# Design review: a helical minibinder for an allophanate hydrolase C-terminal domain protein

The target is an allophanate hydrolase C-terminal domain-containing protein, and the sequence used here may represent a single domain of it.

Target sequence: MFQLAVAGAHLTGLPLNYQLTELGAKLVKTVRTAPVYKMYSLGPKPALIRQPEGTPGGSLELELWEMPIEKVGFFLRDGVKEPLGIGDVLLEEGSVVKGFIGEAYAVAAAPDITHHGGWRAYLAASQK

The binder is a 66-residue minibinder with two helices joined by a loop.

Starting design: HHHHHESSERRRLRAMIEYMIEMLEYILRELQRMMAESGGEDDEELMMMMQMVYMMIVMLKELLAQ

In silico complex, binder last:
Amino acid sequence: MFQLAVAGAHLTGLPLNYQLTELGAKLVKTVRTAPVYKMYSLGPKPALIRQPEGTPGGSLELELWEMPIEKVGFFLRDGVKEPLGIGDVLLEEGSVVKGFIGEAYAVAAAPDITHHGGWRAYLAASQK
Amino acid sequence: HHHHHESSERRRLRAMIEYMIEMLEYILRELQRMMAESGGEDDEELMMMMQMVYMMIVMLKELLAQ
């Protein structure tokens, strides 16, 4: 099994979650990043950006999913598109998992939404 | 039909909210089918619409929890 942290459109109930479930992926648990990240809105999805060493950030809500290792290539091909990629994500308890990260160029003009604490909380606030 | 104080009106309100949730869940399922058939996230308008519908469902479910 391969574990993957998702932050936005792949969360349970959101538009791209089917890309996980159609590959037989299962939700493991909700987790949070270590407090060294910022989250930006790209419109339909967020970008998670690790902050430089010594620069504080926020702790963002993620979902940890597990998928069959033989399906990972299909997910990378079909579910991971510019300006997002897969890299190491540091969790609040100190472990590291693979997860969605954003390219730095994509957030230059994007709103910083870190203070909401996660994509779902941001969407809820936007609906109010 | 039997008249109850506020509990009867609350039941009607809750039933209406539950119906709205069912309608929205049906719409969301159809939108999800469209997303899967299109091969992913390239339709930004569809993605924004799906997220809006999802958040409407969440808000209505929170209303039922009150």

The site spans a target loop running through Gly13, Leu14, Pro15 and Leu16, the adjacent helical Tyr18, a second loop at Pro44, and a helix bearing Trp119, Arg120, Leu123, Ala124 and Gln127. The target's Lys45 and Lys81 lie near the binder's loop.

Every structure and outcome here is computational, coming from prediction and not from an assay. Each mutant is built on the best design so far, called the current lead, and compared with it. The starting design is the first to hold that place.

## E44D

E44D is predicted to weaken binding. The binder's Glu44, in helix 2, rests against the target's Pro44, whereas the mutant cannot be placed reliably on the target. Aspartate keeps the charge but is one methylene shorter, so lost reach toward the proline ring is a plausible cause. The replacement is dropped.

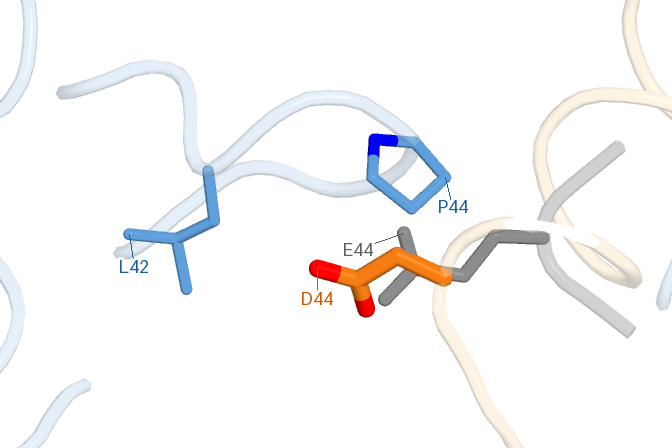
E44D beside the target's Leu42 and Pro44, with the old side chain in gray, the new one in orange and target residues in blue. These views use one predicted model apiece and draw its polar contacts as dashes; the description keeps to bonds found in a majority of the models.

## A36L/E41S

Together, A36L and E41S are predicted to destabilize the complex. In the current lead, Ala36 of helix 1 touches the target's Tyr18, while the binder's loop residue Glu41 lies against the target's Leu16 and Lys81 and forms a salt bridge with its Lys45. Serine cannot supply that charge, and leucine needs more room than alanine. The mutant's position is uncertain, so neither explanation can be checked, and the pair is discarded.

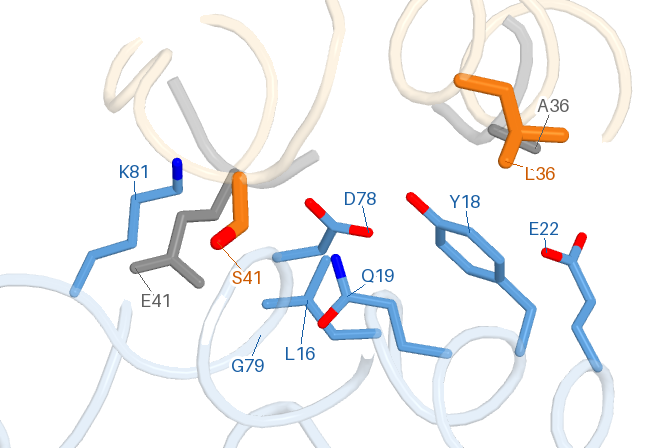
E41S and A36L, with the target's Leu16, Tyr18, Glu22 and Lys81 among the residues drawn.

## M35E/E41K

Weaker binding is predicted for M35E/E41K, and the current lead stays. The binder's Met35, in helix 1, covers the target's Pro15, Leu16 and Tyr18, a largely nonpolar patch where a carboxylate would be costly to bury. Lysine at binder position 41 would also turn the attraction to the target's Lys45 into repulsion. Both are reasonable suspects, though no dependable binding geometry emerges.

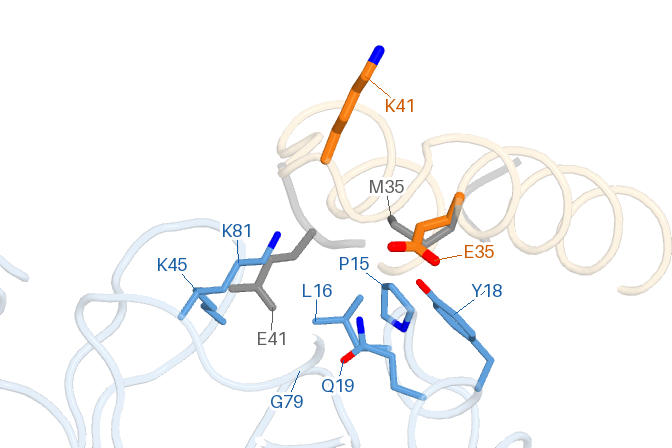
M35E and E41K, laid onto the earlier design's pose, near the target's Pro15, Leu16, Tyr18, Lys45 and Lys81.

## E44L/M50W

E44L/M50W is predicted to destabilize the complex severely. These helix 2 positions each meet a target proline in the current lead: Glu44 meets Pro44, and Met50 meets Pro15. Both replacements are hydrophobic, yet the mutant finds no well-defined placement. A rigid indole may fit poorly where a flexible methionine lies, although the leucine could also be responsible. Neither is kept.

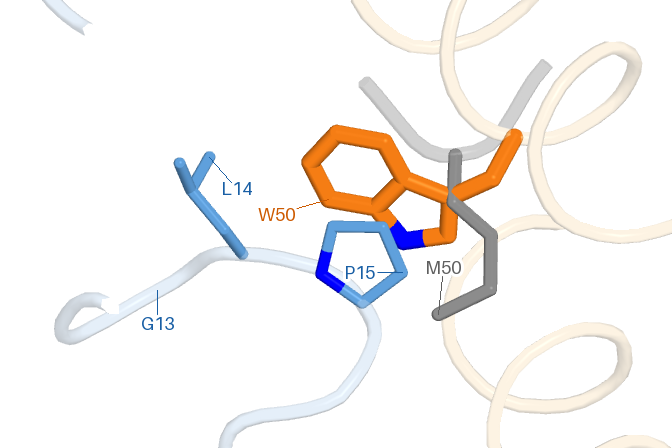
M50W next to the target's Gly13, Leu14 and Pro15.

## L28I/E41D

The conservative pair L28I/E41D is predicted to weaken binding and is set aside. The binder's Leu28, in helix 1, only grazes the target's Gly13, and isoleucine moves its branch closer to the backbone. Aspartate at binder position 41 keeps the negative charge but may fall short of the target's Lys45. With the mutant's docking unresolved, the two effects cannot be separated.

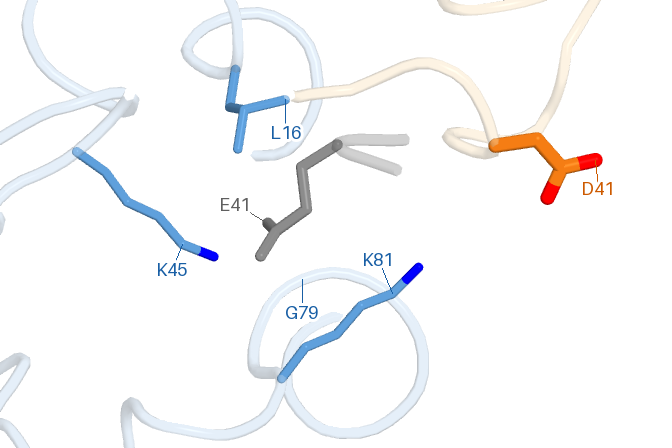
E41D, laid onto the earlier design's pose, with the target's Leu16, Lys45 and Lys81.

## E44W/Y54Q

A large loss of binding strength is predicted for E44W/Y54Q. The binder's Tyr54, in helix 2, lies across the target's Gly13 and Leu14 and hydrogen-bonds to its Arg120. Glutamine can form hydrogen bonds but lacks the broad, flat ring, and tryptophan adds considerable bulk opposite the target's Pro44. Either might explain why no trustworthy arrangement is found. The current lead is unchanged.

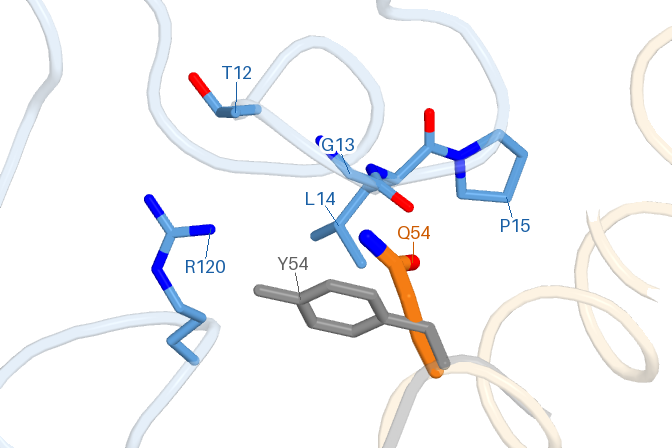
Y54Q, laid onto the earlier design's pose, near the target's Gly13, Leu14 and Arg120.

## Q51W/M52Y

Q51W/M52Y is predicted to weaken binding sharply. The binder's Gln51, in helix 2, sits among the target's Pro15, Trp119 and Leu123, with hydrogen bonds to Trp119 and the backbone of Pro44. Its neighbor Met52 just brushes the target's Gln127. Tryptophan probably crowds the enclosed space around position 51 and cannot mimic an amide, but the mutant's placement is unreliable and the tyrosine may contribute. Both are rejected.

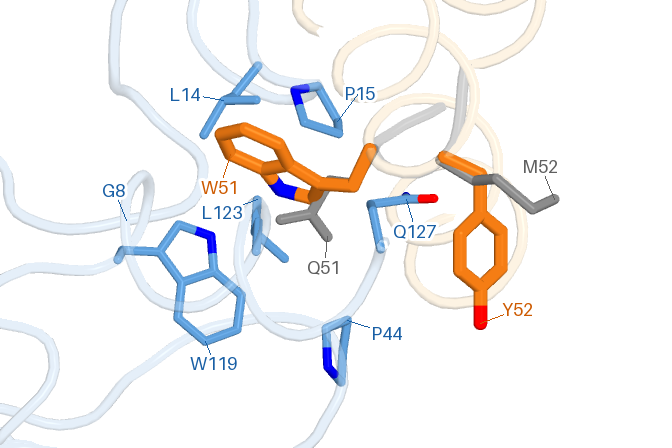
Q51W and M52Y, laid onto the earlier design's pose, with the target's Pro15, Pro44, Trp119, Leu123 and Gln127.

## M50L/Y54R

With M50L/Y54R, the complex is predicted to be much less stable. Leucine changes the shape of the binder's contact with the target's Pro15. Arginine removes the ring that covers the target's Gly13 and Leu14 and brings a positive charge near its Arg120. Repulsion is a reasonable guess, but there is no settled structure to confirm it. The current lead stands.

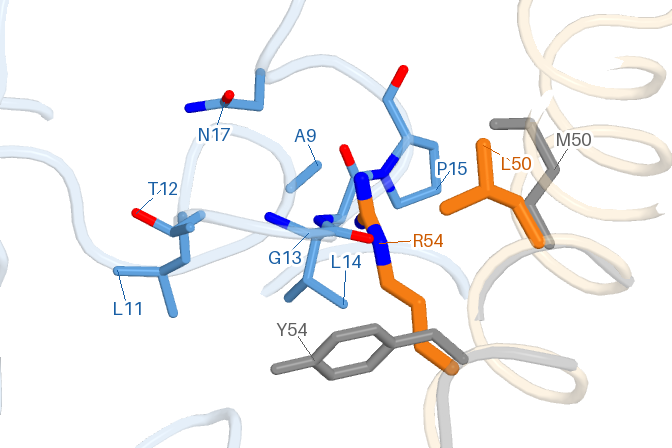
Y54R and M50L, laid onto the earlier design's pose, along the target's Thr12, Gly13, Leu14 and Pro15.

## Q32H/Q51M

Q32H/Q51M is predicted to destabilize the complex and goes no further. The binder's Gln32, in helix 1, has no persistent target contact at this stage. Methionine at position 51 is close to glutamine in size but cannot reproduce its hydrogen bonds to the target's Trp119 and Pro44 backbone. This hints that polarity matters here, with the caveats that histidine arrives too and the binding mode is uncertain.

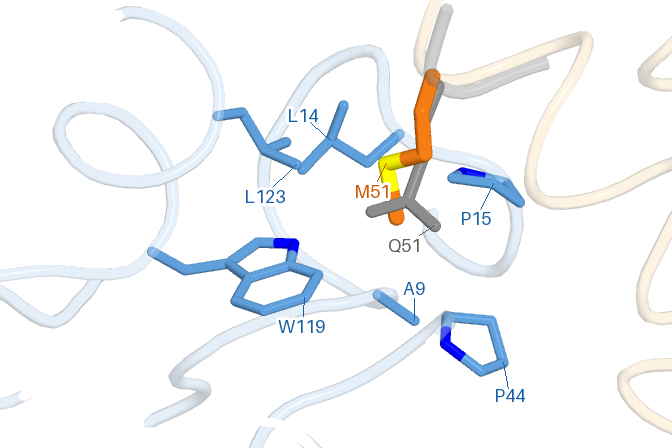
Q51M among the target's Pro15, Pro44, Trp119 and Leu123.

## E41D/Y54F

Binding is predicted to weaken with E41D/Y54F. Phenylalanine keeps the binder's ring at position 54 but lacks the hydroxyl for a hydrogen bond to the target's Arg120. The shortened loop acid, which faces the target's Lys45, also appears in L28I/E41D and could account for the loss by itself. No reliable complex is obtained, and neither replacement is retained.

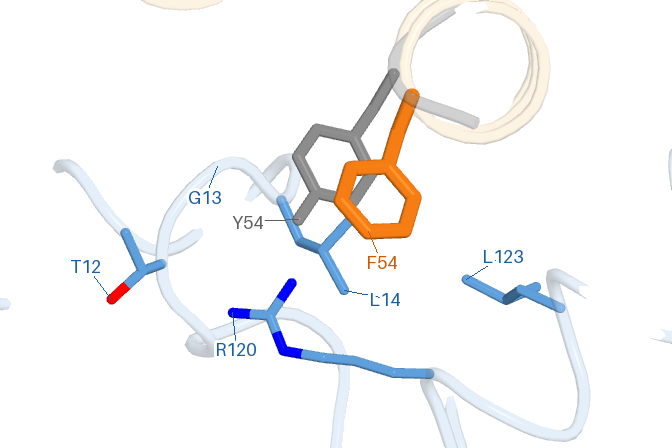
Y54F beside the target's Gly13, Leu14, Arg120 and Leu123.

## A36M/Y54W

A36M/Y54W is predicted to lower the stability of the complex. Both binder side chains grow, one beside the target's Tyr18 and the other over its Gly13 and Leu14. Tryptophan remains aromatic but changes the ring's outline and moves its polar group, which may suit the target's Arg120 less well. The mutant's orientation is too uncertain to tell, and the starting design remains the current lead.

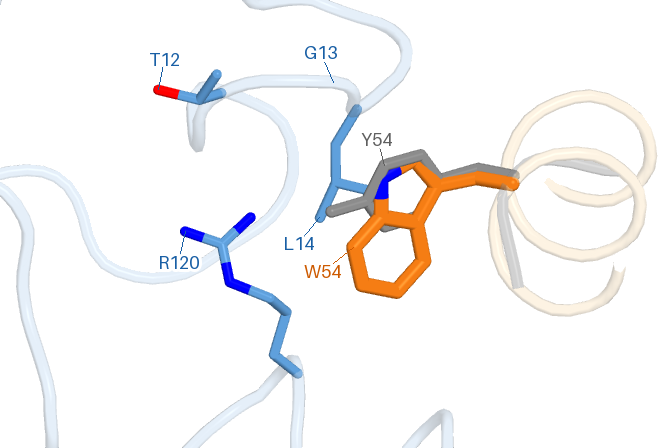
Y54W, laid onto the earlier design's pose, near the target's Gly13, Leu14 and Arg120.

## M35L/Q51N

M35L/Q51N is predicted to strengthen binding greatly. The binder's Leu35 touches only the target's Pro15, giving up methionine's contacts with Leu16 and Tyr18. The binder's Asn51 still meets the target's Pro15 and Leu123 and keeps the hydrogen bond to the Pro44 backbone, but no longer engages Trp119. Nearby, the binder's Met48 gains a contact with the target's Gly43.

The edited residues thus touch less of the target than before. One reading is that more compact side chains let the helices seat better while preserving the backbone hydrogen bond. Neither replacement can be credited alone, and both pass into the new current lead.

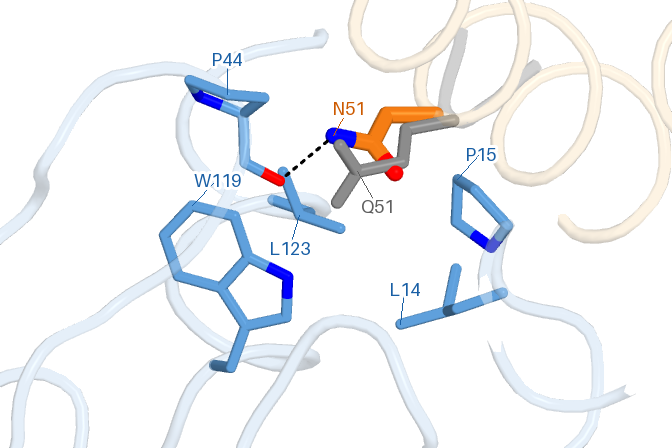
Q51N with the target's Pro15, Pro44, Trp119 and Leu123.

## M52T

M52T is predicted to leave binding essentially unchanged. In the current lead, the backbone of the binder's Met52 hydrogen-bonds to the target's Gln127, whereas threonine makes only glancing contact with it. That bond and the long side chain therefore seem to contribute little in this setting. Methionine stays.

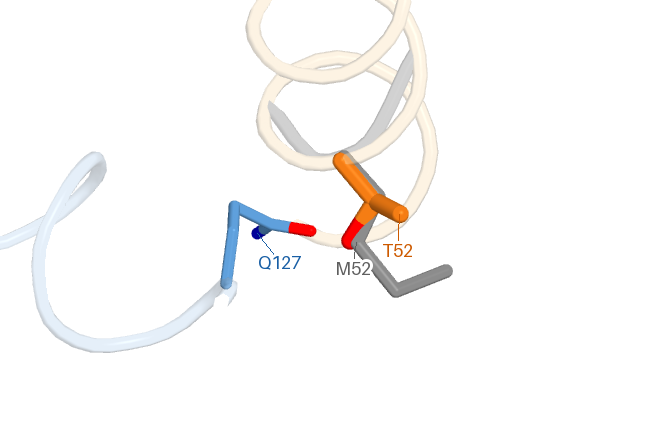
M52T next to the target's Gln127.

## L35M/M55Y

L35M/M55Y is predicted to destabilize the complex and is not adopted. Restoring the binder's Met35 trades the target's Pro15 for Leu16 and Tyr18. In helix 2, Tyr55 keeps methionine's contacts with the target's Leu123, Ala124 and Gln127, and adds both packing against Arg120 and a hydrogen bond to its backbone. However, the binder's Met52 and Met59 lose their hold on the target's Gln127. The large ring may prop the helices apart, though the reversion at position 35 could equally be to blame.

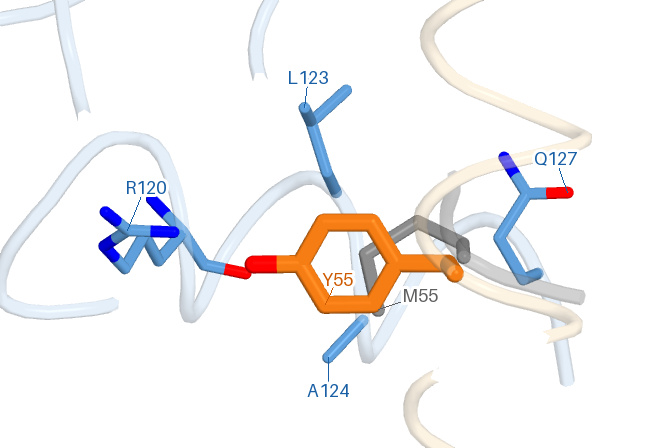
M55Y against the target's Arg120, Leu123, Ala124 and Gln127.

## M55G

On its own, M55G is predicted to strengthen binding, and it joins the current lead. Glycine hardly touches the target's Leu123, Ala124 and Gln127, where methionine sits snugly. Other binder residues take over: Met56 reaches the target's Gln127, Val58 reaches Ala124, and Tyr54 packs against Arg120 instead of hydrogen-bonding to it. The binder's Asn51 loses contact with the target's Pro15.

Glycine usually costs helix stability, but it also permits close helix-to-helix packing. The new contacts suggest that removing this side chain lets the neighbors settle against the target helix.

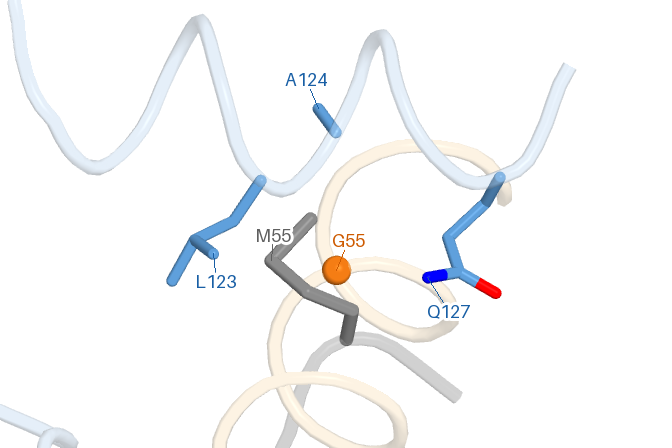
M55G opposite the target's Leu123, Ala124 and Gln127.

## V58I/E62A

No appreciable change in binding is predicted for V58I/E62A, both in helix 2. Isoleucine meets the target's Ala124 just as valine does, and neither glutamate nor alanine at binder position 62 has a lasting target contact. The binder's Tyr54 regains its hydrogen bond to the target's Arg120 without a net benefit. The current lead keeps Val58 and Glu62.

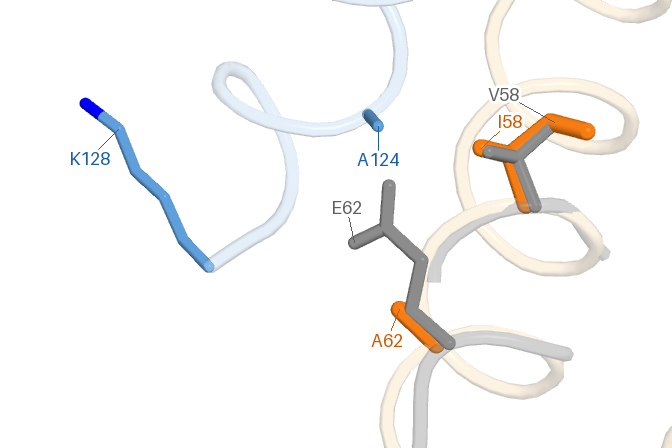
V58I and E62A near the target's Ala124 and Lys128.

## L35S/E44Q

L35S/E44Q is predicted to destabilize the complex heavily, and it is discarded. Serine removes most of the nonpolar surface with which the binder's Leu35 covers the target's Pro15. Glutamine preserves the length of the binder's Glu44, opposite the target's Pro44, but removes its charge. Lost packing is an appealing explanation, yet the mutant has no reliable placement and the charge may matter too.

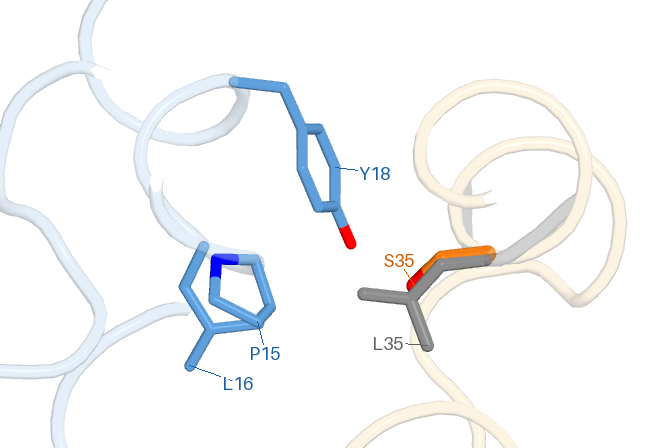
L35S, laid onto the earlier design's pose, with the target's Pro15, Leu16 and Tyr18.

## A36R/M59N

The pair A36R/M59N is predicted to stabilize the complex, and both replacements enter the current lead. The binder's Arg36 keeps alanine's contact with the target's Tyr18 and extends to form a salt bridge with Glu22. In helix 2, Asn59 exchanges methionine's contact with the target's Gln127 for packing against Ala124 and Lys128, plus a hydrogen bond to the Ala124 backbone. The binder's Met52 now meets the target's Gln127, and Tyr54 meets Leu123.

Each replacement adds a polar interaction at an edge of the site, where such groups can stay partly hydrated. Either or both may supply the gain.

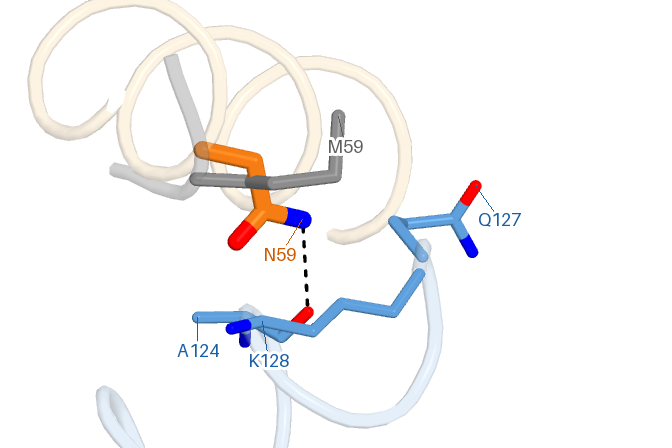
M59N with the target's Ala124, Gln127 and Lys128.

## L35W/D42N

L35W/D42N is predicted to weaken binding substantially and is not kept. Tryptophan at binder position 35 leaves the target's Pro15 for Leu16 and Tyr18, much as methionine does in L35M/M55Y. In the binder's loop, Asp42 only skims the target's Lys81, and asparagine has no consistent contact at all. Losing the Pro15 contact seems the likelier cause, although the missing charge cannot be excluded.

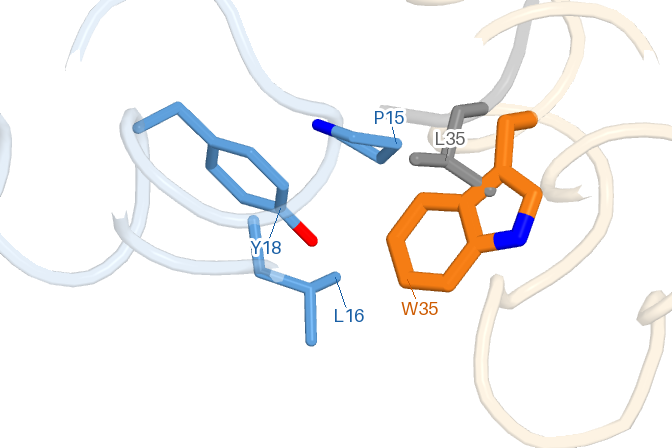
L35W beside the target's Pro15, Leu16 and Tyr18.

## The resulting design

The best design overall carries M35L/A36R/Q51N/M55G/M59N. It is predicted to bind far more strongly than the starting design, and its interface is modelled with confidence.

Final design: HHHHHESSERRRLRAMIEYMIEMLEYILRELQRMLRESGGEDDEELMMMMNMVYGMIVNLKELLAQ

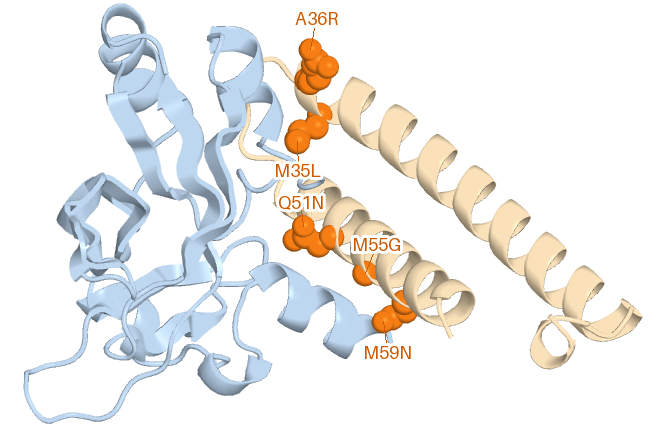
The whole final complex, with the target in pale blue, the binder in pale orange and side chains that differ from the start as orange spheres.

## What this target wants from a binder

The predictions favor compact nonpolar cover for the target's two prolines. The binder's Leu35, Met47 and Met50 surround Pro15, while Glu44, Met47 and Met48 meet Pro44. Every mutant that replaces the binder's Glu44, Met50 or Tyr54 is predicted to bind more weakly, though only E44D tests one of these alone. Tyrosine at 54 spans the target's Gly13, Leu14, Arg120 and Leu123, and its hydrogen bond appears dispensable.

Near the center, the predictions favor small side chains: a short amide at binder position 51 that bonds to the target's Pro44 backbone, and glycine at 55, which seems to make room for Met56 and Val58 against the target helix. At the edges they favor matched polar groups, with the binder's Arg36 facing the target's Glu22 and Asn59 bonding to the Ala124 backbone. The final model also shows the binder's Gln32 bonding to the target's Pro15 backbone and Glu62 pairing with Lys128, neither of which is tested in that setting.

The predictions disfavor shortening the binder's Glu44. On the weaker evidence of paired replacements, they also disfavor altering Glu41 in the starting design, putting serine or glutamate at 35, and introducing large aromatics at 35, 44, 50, 51 or 55. Close fit appears to count for more against this target than the reach of any one side chain.